Interviewer: The target is a RidA family protein from a Chloroflexota bacterium: MPKKAINPDGLFKANFYSQGVRAGNTVFIAGQVGAVAAGTVAGGGNDFKAEAKQAMENIRKVVETAGGKMSDVVRLTCFMTDMGLGKDLYPAIEAAFPGVKPAVTAIVVKSLGSLTYKVEIEGTAVIE

The starting antibody Fv, numbered sequentially along each chain, is: VH: EVQLVESGGGLVQPGGSLRLSCAASGFTLNDNGIHWVRQAPGKGLEWVGWIGHFRGYTDYADSVKGRFTISADTSKNTAYLQMNSLRAEDTAVYYCARGLGAFDYWGQGTLVTVSS VL: DIQMTQSPSSLSASVGDRVTITCRASQDVSNFLAWYQQKPGKAPKLLIYSANRLGSGVPSRFSGSGSGTDFTLTISSLQPEDFATYYCQQYYSSPMTFGQGTKVEIK

Co-folded model of the target and the binder:
């Protein structure tokens, strides 16, 4: 089963991981925060709605670069730094998947890869 | 109150080296990105590079890659721009600026003149 | 690299005029676009971030619009203190490039 690294131009490129990996018809999507290719943060770090929206856009970029579409996403795992963020996160997920309901887990964690990140979302897509 | 103060500018010969400092107050460097932006006399703004909020990640404009290095000392809440192999075209006012996104606070700048 | 092109390079206007400056990116920068004001001998000051959001303490006569590749800064009623050079800047992709600047002169 061939494996292909997926690193869209609009997303940050790291030295030690890919933004996604496609193995056969399955796309594994690395955790997405509200940052873009430069590593800069949507809303300047002061707007969680902007961060959540950008994280969902980043997932879309990975899936589309892998040859799929957002309706191919079957699984999301969401990491938040505070339970109160759910009121803005869940509507952002709903808006990103109109008419499609992926399996979702959302949990609160102590911290993420930077103290400035409030949400990180990983996913899995199945392209047919 | 957020403040950034640059220091270390001066006259240097081509091929020389100079280190600029950017002392920050009113915020912690670990919680933000620090950019260096330069402006040659009578010219526009040119982004030089940054040290990001993410594990000391740095990136640079092509014009300075391999010659300039950005670092930070969190115990002093200070960022640095080490400039090596200086050229006449590096003559500029050098600003440091804060930003996770756009650059919301800027220092006053420090002049670097590269001349024989 | 993403190139940022401003128009016009300079303009003269009277106090009270509506002033519009445009900025075009060579590639999509989403809404990761800022506008800065710089007065002679001073550091730049953030006016607009995220294409259309006012920076802290910025008068409401300043506004920004656009997304993707085409952006506009508007000053609804020019004031004497708005004599300055204005720069757009994308911060979507590294290197985070600036436009060449637009000098606004008060008649």
């Amino acid at each position: 089963m061939p494996k292909k690294a997926i690193n869209p131009d609009g997303l940050f490129k790291a030295n030690f991981y890919s933004q996604g990996v496609r193995a056969g018809n399955t796309v594994f999507i690395a955790g997405q925060v509200g940052a873009v290719a430069a590593g800069t943060v949507a809303g300047g770090g002061n707007d969680f709605k902007a961060e959540a929206k950008q994280a969902m856009e980043n997932i879309r970029k990975v899936v589309e670069t892998a040859g799929g579409k957002m309706s191919d996403v079957v699984r999301l795992t969401c990491f938040m730094t505070d339970m109160g963020l759910g009121k803005d996160l869940y509507p952002a997920i709903e808006a990103a998947f109109p008419g499609v309901k992926p399996a979702v887990t959302a949990i609160v964690v102590k911290s993420l890869g930077s103290l400035t990140y409030k949400v990180e979302i990983e996913g899995t897509a199945v392209i047919e | 109150e957020v403040q950034l103060v640059e220091s270390g500018g001066g006259l240097v010969q081509p091929g020389g080296s100079l280190r600029l400092s950017c002392a920050a107050s009113g915020f912690t460097l670990n919680d933000n990105g620090i950019h260096w932006v330069r402006q040659a006399p009578g010219k526009g703004l040119e982004w030089v590079g940054w040290i990001g909020h993410f594990r000391g990640y740095t990136d640079y404009a092509d014009s300075v890659k391999g010659r300039f290095t950005i670092s930070a000392d969190t115990s002093k809440n200070t960022a640095y721009l080490q400039m090596n192999s200086l050229r006449a075209e590096d003559t500029a006012v050098y600003y440091c600026a804060r930003g996770l996104g756009a650059f919301d606070y800027w220092g006053q700048g420090t002049l670097v003149t590269v001349s024989s | 690299d993403i190139q940022m092109t401003q128009s016009p390079s300079s303009l003269s206007a009277s106090v009270g005029d509506r002033v519009t400056i445009t900025c075009r990116a060579s590639q999509d920068v989403s809404n990761f676009l800022a506008w800065y004001q710089q007065k002679p001998g001073k550091a730049p000051k953030l006016l607009i971030y995220s294409a259309n959001r006012l920076g802290s303490g910025v008068p409401s006569r300043f506004s920004g619009s656009g997304s993707g590749t085409d952006f506009t800064l508007t000053i609804s009623s020019l004031q004497p203190e708005d004599f300055a050079t204005y720069y757009c800047q994308q911060y979507y992709s590294s290197p985070m490039t600036f436009g060449q600047g637009t000098k606004v002169e008060i008649k």

Designer: All structures and changes in binding here are predicted, not measured.

Interviewer: Is the first candidate, heavy F54L+Y57F+G101Q with light Y49R, likely to strengthen binding?

Designer: No, it is predicted to weaken it greatly. Heavy Phe54 and Tyr57 start against target Phe12, while heavy Gly101 and light Tyr49 graze the target loop from Thr40 to Gly44. The candidate cannot be placed reliably on the target, so there are no new contacts to explain the loss.

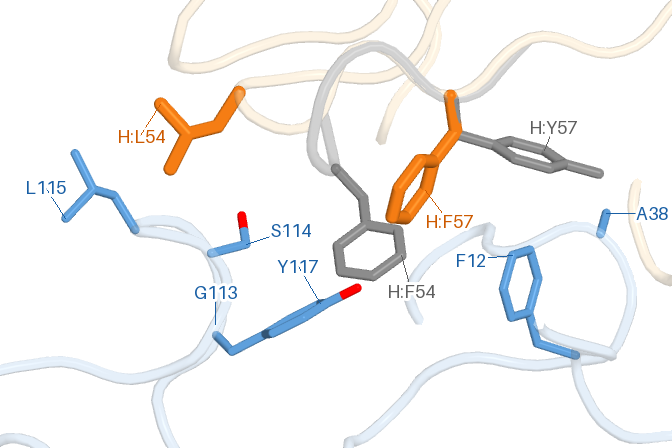
Heavy Y57F+F54L is overlaid on the earlier pose near target Phe12 and Tyr117, with old side chains gray, new ones orange and target residues blue. Here and below, any dashes link polar atoms that lie close in one sampled model; only those that persist from model to model count as bonds in the text.

Interviewer: Does heavy F54L+Y57F+L100Y with light F32L leave predicted affinity intact?

Designer: No, predicted affinity drops sharply. Heavy Leu100 normally hydrogen-bonds to target Val41, backbone to backbone, and fits against Val41, Gly44 and Thr116. Light Phe32 covers target Val36, Thr40 to Ala42, and Gln54. Tyrosine may crowd the first site and leucine underfill the second, but no dependable pose emerges.

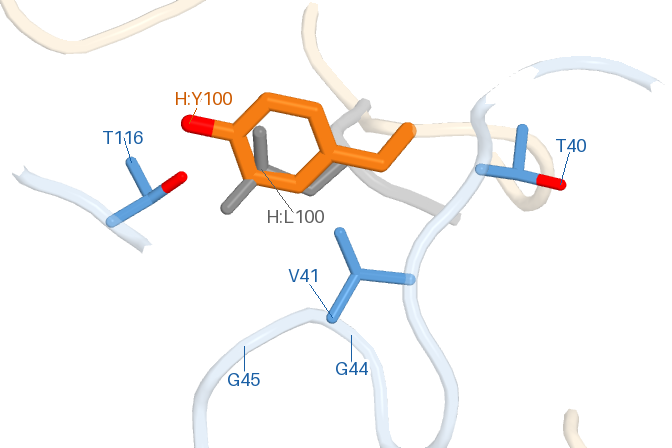
Heavy L100Y is overlaid on the earlier pose near target Val41, Gly44 and Thr116.

Interviewer: Gain, loss or no change from heavy F54L+G101D with light S93K+M96Q?

Designer: A large predicted loss, with no clear binding mode. Originally, light Ser93 skims target Ala37 and Ala38, and light Met96 rests on target Thr40. Aspartate at heavy 101 might bury a charge against this uncharged loop, though any of the mutations could contribute.

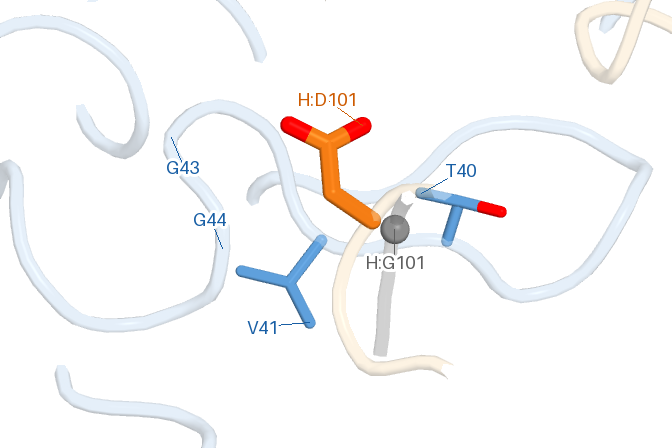
Heavy G101D is shown with target Thr40, Val41, Gly43 and Gly44.

Interviewer: Is heavy N30Y+G56F with light F32Y+Y91L likely to strengthen binding?

Designer: Yes, predicted binding improves, making this the best design so far. Light Tyr32 keeps most of the phenylalanine's packing and adds a hydrogen bond to target Gln54, a plausible source of the gain. Light Leu91 preserves both the packing and the backbone hydrogen bond to target Thr40. Neither heavy position makes steady contact before or after. Elsewhere, heavy Trp50 gains target Ala38 and light Met96 leaves target Thr40. All four mutations carry forward, with no way to divide the credit.

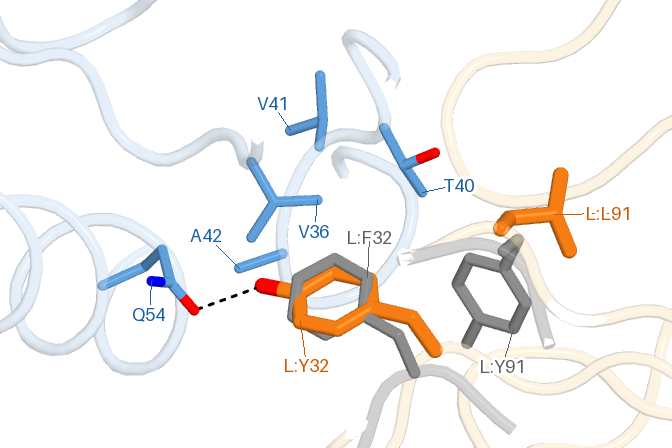
Light F32Y+Y91L is shown with target Val36, Thr40 and Gln54.

Interviewer: Does heavy D31A+L100H with light Y49Q+S50L preserve that design's predicted affinity?

Designer: No, computed affinity falls steeply, and the pose becomes uncertain. Heavy Asp31 and light Ser50 make only glancing contact beforehand, but light Tyr49 lies on target Gly44 and hydrogen-bonds to Asn46. Losing that ring may hurt, as may replacing heavy Leu100 with a more polar histidine beside target Val41.

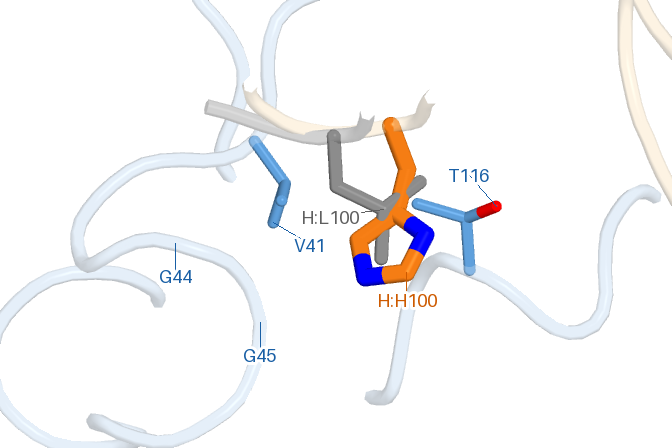
Heavy L100H is shown with target Val41, Gly44 and Thr116.

Interviewer: Gain, loss or no change from heavy G52Q+R55F+G99N with light M96V?

Designer: A predicted gain. Where arginine only brushes target Phe16, heavy Phe55 nestles against target Phe12, Phe16 and Tyr17, an aromatic patch suited to a hydrophobic ring. Heavy Asn99 replaces a glycine with no steady contact and hydrogen-bonds to target Thr40 and the Ala38 backbone. Heavy Asp31 also gains bonds to target Ser114 and Leu115. Heavy Gln52 and light Val96 hardly touch the target, so the ring and the asparagine seem the likelier contributors. All four mutations enter the best design so far.

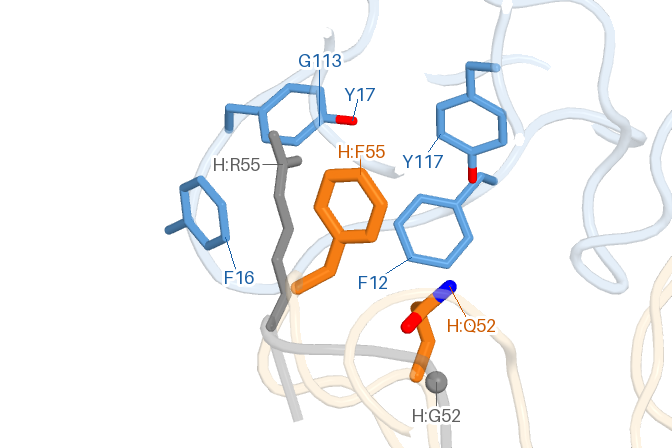
Heavy R55F+G52Q is shown with target Phe12, Phe16, Tyr17 and Tyr117.

Interviewer: Is heavy W50I+G101N with light Y32L+Y92L likely to strengthen binding?

Designer: No, it is expected to be far weaker. Heavy Ile50 loses tryptophan's packing on target Phe12, Ala38 and Gly39. Both new light leucines hold only target Val36, giving up hydrogen bonds that include those to Gln54 and Lys61. Heavy Asn101 reaches target Gly44, apparently little compensation for three missing aromatic side chains.

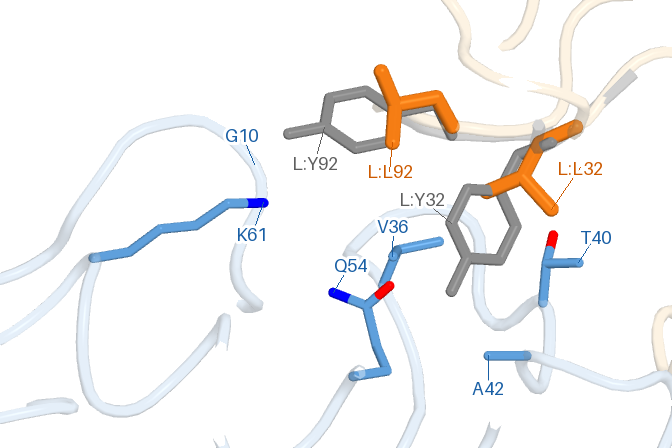
Light Y92L+Y32L is shown with target Val36, Gln54 and Lys61.

Interviewer: Does heavy N99G with light R53F+L91S+S93Y leave predicted affinity intact?

Designer: No, it drops a long way in the prediction. Heavy Gly99 forfeits the bonds to target Ala38 and Thr40, and light Phe53 loses arginine's salt bridge to target Asp47. Light Ser91 adds a bond to target Thr40, and light Tyr93 meets target Asp9 and Gly10, but these seem not to repay the losses.

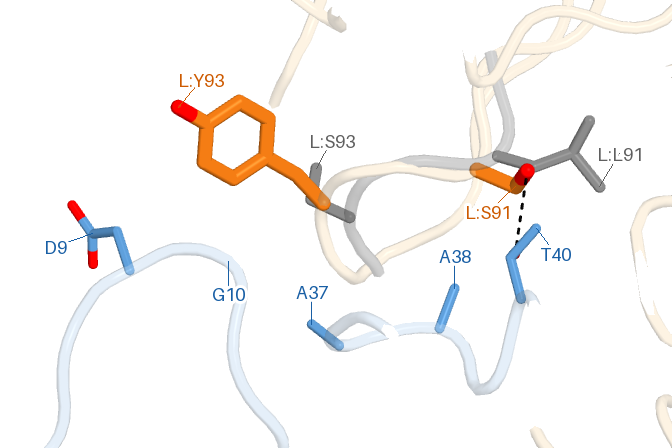
Light L91S+S93Y is shown with target Asp9, Gly10 and Thr40.

Interviewer: Gain, loss or no change from heavy W50S+G101N with light L91G+Y92W?

Designer: A large computed loss. Heavy Ser50 has no steady contact, while heavy Asn101 again meets target Gly44. Light Gly91 keeps its backbone bond to target Thr40 but loses the packing. Light Trp92 lies against target Val36 and Lys61 without the tyrosine's hydrogen bonds. Together, these probably loosen the fit around the target loop.

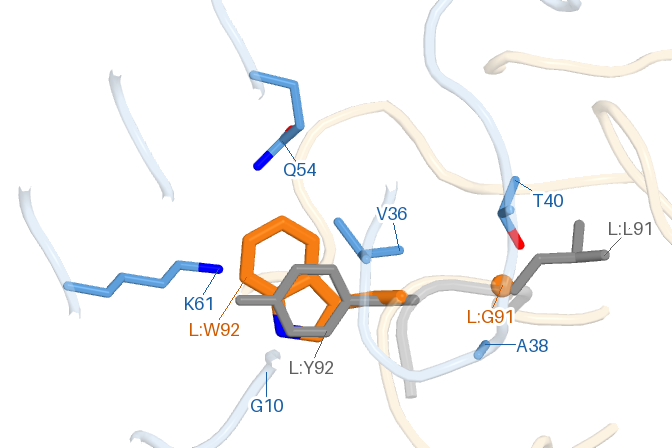
Light Y92W+L91G is shown with target Val36, Thr40 and Lys61.

Interviewer: Is heavy F54R+F56W+Y57T with light L91I likely to strengthen binding?

Designer: No, the prediction is about neutral, so these mutations are not kept. Heavy Arg54 trades packing on target Gly113 for Tyr117, a bond to the Leu112 backbone and a salt bridge with Glu120. However, heavy Trp56 loses a backbone bond to target Asn15, and heavy Thr57 keeps target Phe12 but loses Lys13. Light Ile91 behaves like leucine. The gains and losses may cancel.

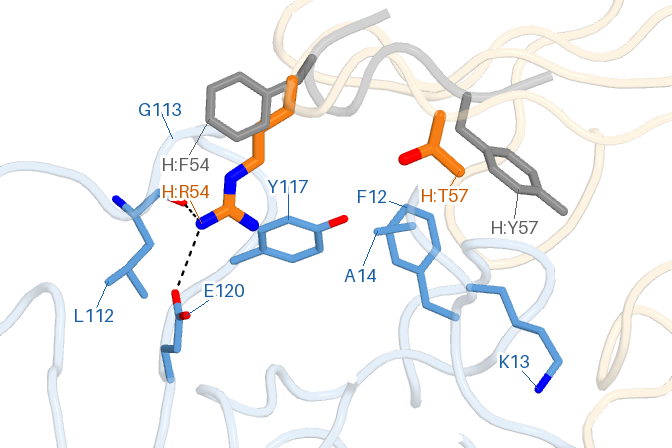
Heavy F54R+Y57T is shown with target Phe12, Leu112, Tyr117 and Glu120.

Interviewer: Does heavy N32Y+F54Y+F55K with light R53T leave predicted affinity intact?

Designer: Yes, modelled affinity is about the same, and the best design so far stands. Heavy Tyr32 firms up contact with target Thr116, and heavy Tyr54 adds target Ser114 and Tyr117. Heavy Lys55 gives up target Phe12 and Phe16 but keeps Tyr17 and pairs with Glu120. Light Thr53 loses the bridge to target Asp47, which therefore looks dispensable in this combination.

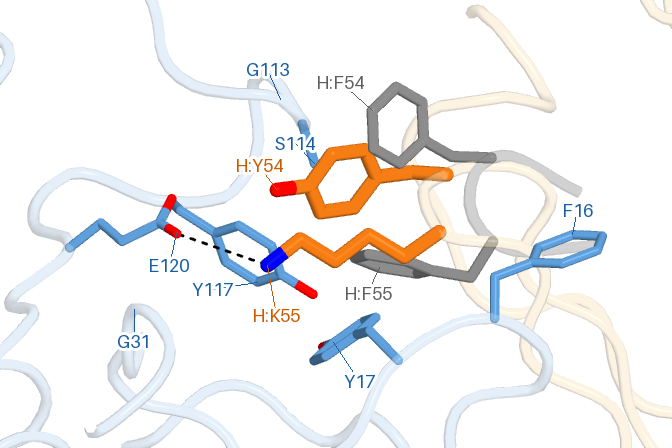
Heavy F55K+F54Y is shown with target Tyr17, Ser114, Tyr117 and Glu120.

Interviewer: Gain, loss or no change from heavy D31N+G101L with light Y32T+Y49R?

Designer: A large predicted loss, without a trustworthy pose. The mutations alter heavy Asp31, which bonds to target Ser114 and Leu115, and remove two light-chain rings from the target loop. Threonine is probably too short to reach target Gln54, and leucine may not fit where heavy Gly101 sits.

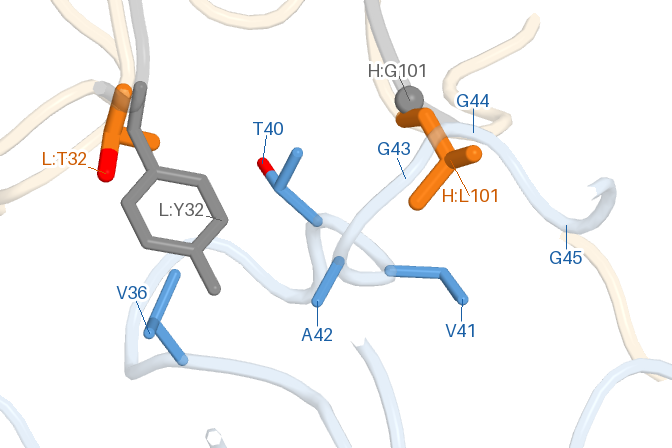
Light Y32T and heavy G101L are overlaid on the earlier pose near target Val36, Thr40 and Gly44.

Interviewer: Is heavy N99I+G101T with light Y32N+L91V likely to strengthen binding?

Designer: No, modelled binding is much weaker. Heavy Ile99 lies along target Ala38 to Thr40 but cannot supply asparagine's hydrogen bonds, and light Asn32 only grazes the surface tyrosine covers. Heavy Thr101 meets target Gly44 while neighboring heavy Leu100 loses packing on target Val41, which may indicate crowding. Light Val91 retains leucine's contacts.

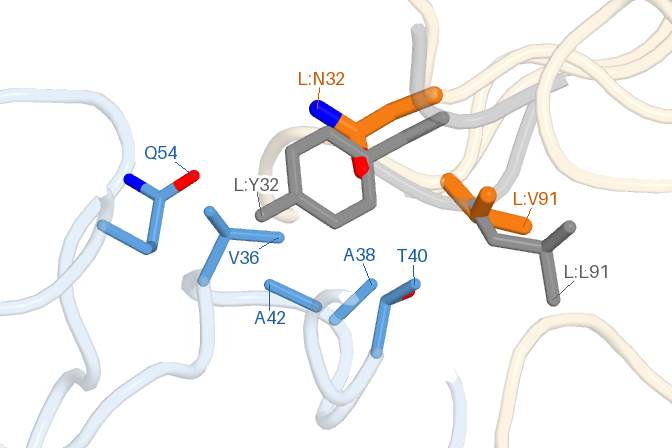
Light Y32N+L91V is shown with target Val36, Thr40 and Gln54.

Interviewer: Does heavy F55E+N99D+G101L with light L91I preserve predicted affinity?

Designer: No, predicted affinity plunges, and no convincing complex forms. Glutamate seems a poor match for the target's aromatic patch, and aspartate lacks the side-chain hydrogen-bond donor of heavy Asn99. Heavy Gly101 is enlarged again too. Light L91I is less suspect, having appeared in a neutral candidate.

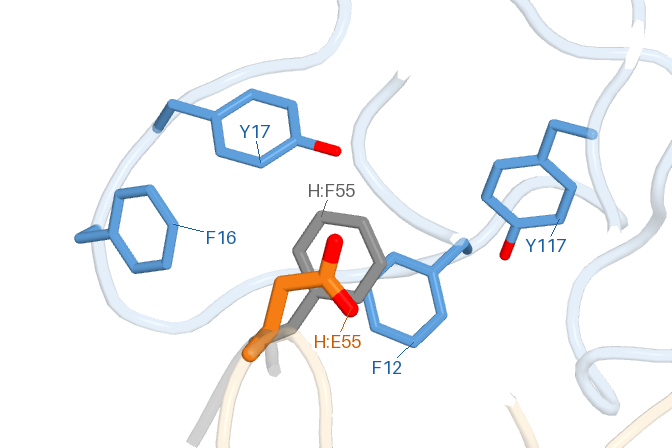
Heavy F55E is overlaid on the earlier pose near target Phe12, Phe16 and Tyr17.

Interviewer: Gain, loss or no change from heavy F54V+F55M with light Y92R+S93R?

Designer: Essentially no predicted change, so nothing carries forward. Heavy Met55 covers the same aromatic patch as phenylalanine, while heavy Val54 only skims target Gly113. Light Arg92 retains target Val36 and the backbone bond to Ala38, and light Arg93 reaches target Asp9 and Gly10. Both arginines sit near positively charged target Lys61, and the contacts do not clearly explain why that is tolerated.

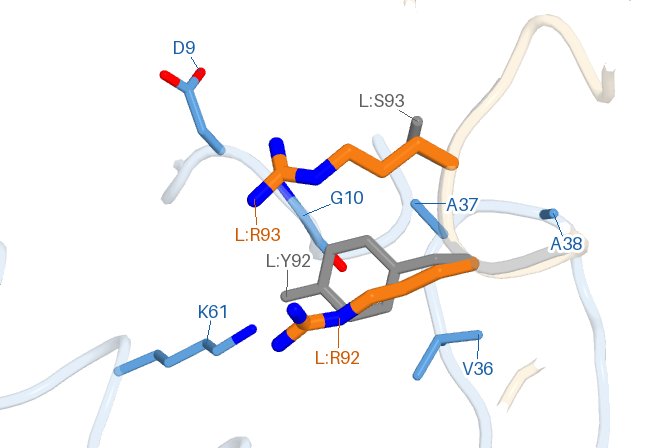
Light Y92R+S93R is shown with target Asp9, Val36, Ala38 and Lys61.

Interviewer: Is heavy F55M+Y57W with light Y32W+S93T likely to strengthen binding?

Designer: No, it is predicted to weaken it greatly. Light Trp32 packs broadly but loses the hydrogen bond to target Gln54. Heavy Met55 now holds only target Tyr17, while heavy Trp57 lies on target Phe12 and Ala14. Light Thr93 remains marginal. The larger rings may disturb the fit, but the contacts explain the size of the drop poorly.

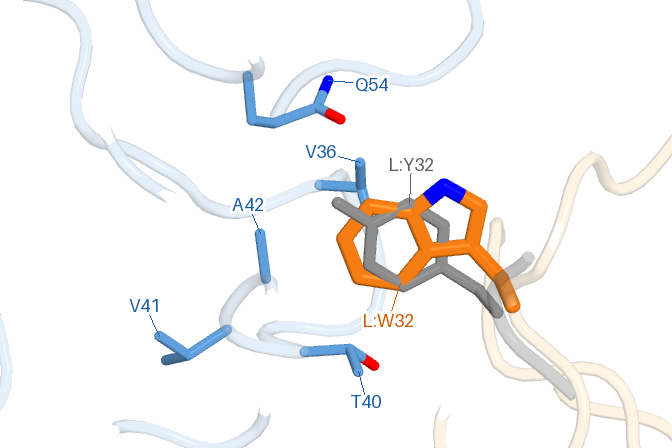
Light Y32W is shown with target Val36, Thr40, Ala42 and Gln54.

Interviewer: Does heavy F55D+Y57F+L100G with light Y32R leave predicted affinity intact?

Designer: No, computed affinity is far lower, and the pose is unresolved. Glycine removes heavy Leu100's side chain from target Val41, Gly44 and Thr116. Heavy Asp55 and light Arg32 put charges where rings cover largely nonpolar surfaces. These seem likelier causes than the loss of heavy Tyr57's hydroxyl.

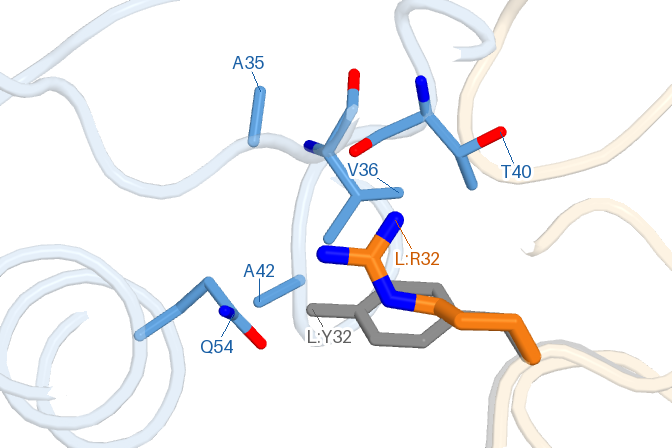
Light Y32R is overlaid on the earlier pose near target Val36, Thr40 and Gln54.

Interviewer: Which design is best overall?

Designer: The sixth candidate, carrying heavy N30Y+G52Q+R55F+G56F+G99N and light F32Y+Y91L+M96V. It has a confidently modelled interface and is predicted to bind better than the start: VH: EVQLVESGGGLVQPGGSLRLSCAASGFTLYDNGIHWVRQAPGKGLEWVGWIQHFFFYTDYADSVKGRFTISADTSKNTAYLQMNSLRAEDTAVYYCARNLGAFDYWGQGTLVTVSS VL: DIQMTQSPSSLSASVGDRVTITCRASQDVSNYLAWYQQKPGKAPKLLIYSANRLGSGVPSRFSGSGSGTDFTLTISSLQPEDFATYYCQQLYSSPVTFGQGTKVEIK

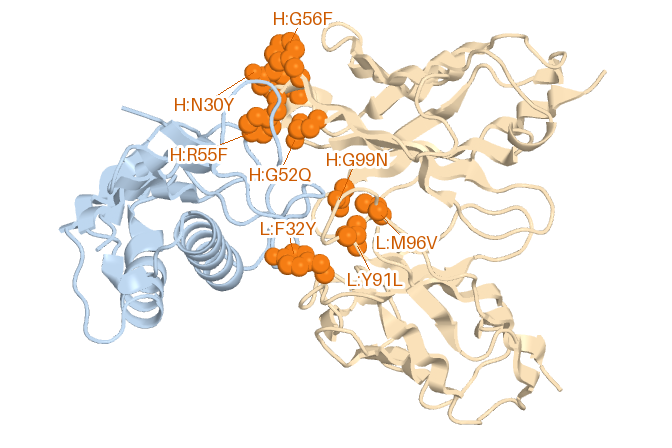
The whole final complex shows the target in pale blue and the binder in pale orange, with side chains that differ from the start as orange spheres.

Interviewer: What does this target want from a binder?

Designer: Mutations always come in groups here, so each preference is an inference. The predictions favor a close fit around target Val36 to Gly44. That means tyrosine at light 32 for packing and a bond to target Gln54, asparagine at heavy 99 for hydrogen bonds, tryptophan at heavy 50 and leucine at heavy 100 for packing, and glycine at heavy 101 for room. Leucine or isoleucine suits light 91, and tyrosine suits light 92, though arginine can be tolerated there.

They also favor phenylalanine at heavy 55 against target Phe12, Phe16 and Tyr17, with methionine or lysine acceptable in some combinations. Heavy Asp31 and Tyr57 add support, while heavy 54 and light 53 appear more flexible.

They disfavor acidic residues at heavy 55, smaller side chains at heavy 50, and replacing light Tyr32, heavy Asn99 or heavy Leu100. And although heavy Gly101 makes almost no contact, every candidate that enlarges it is predicted to bind far worse.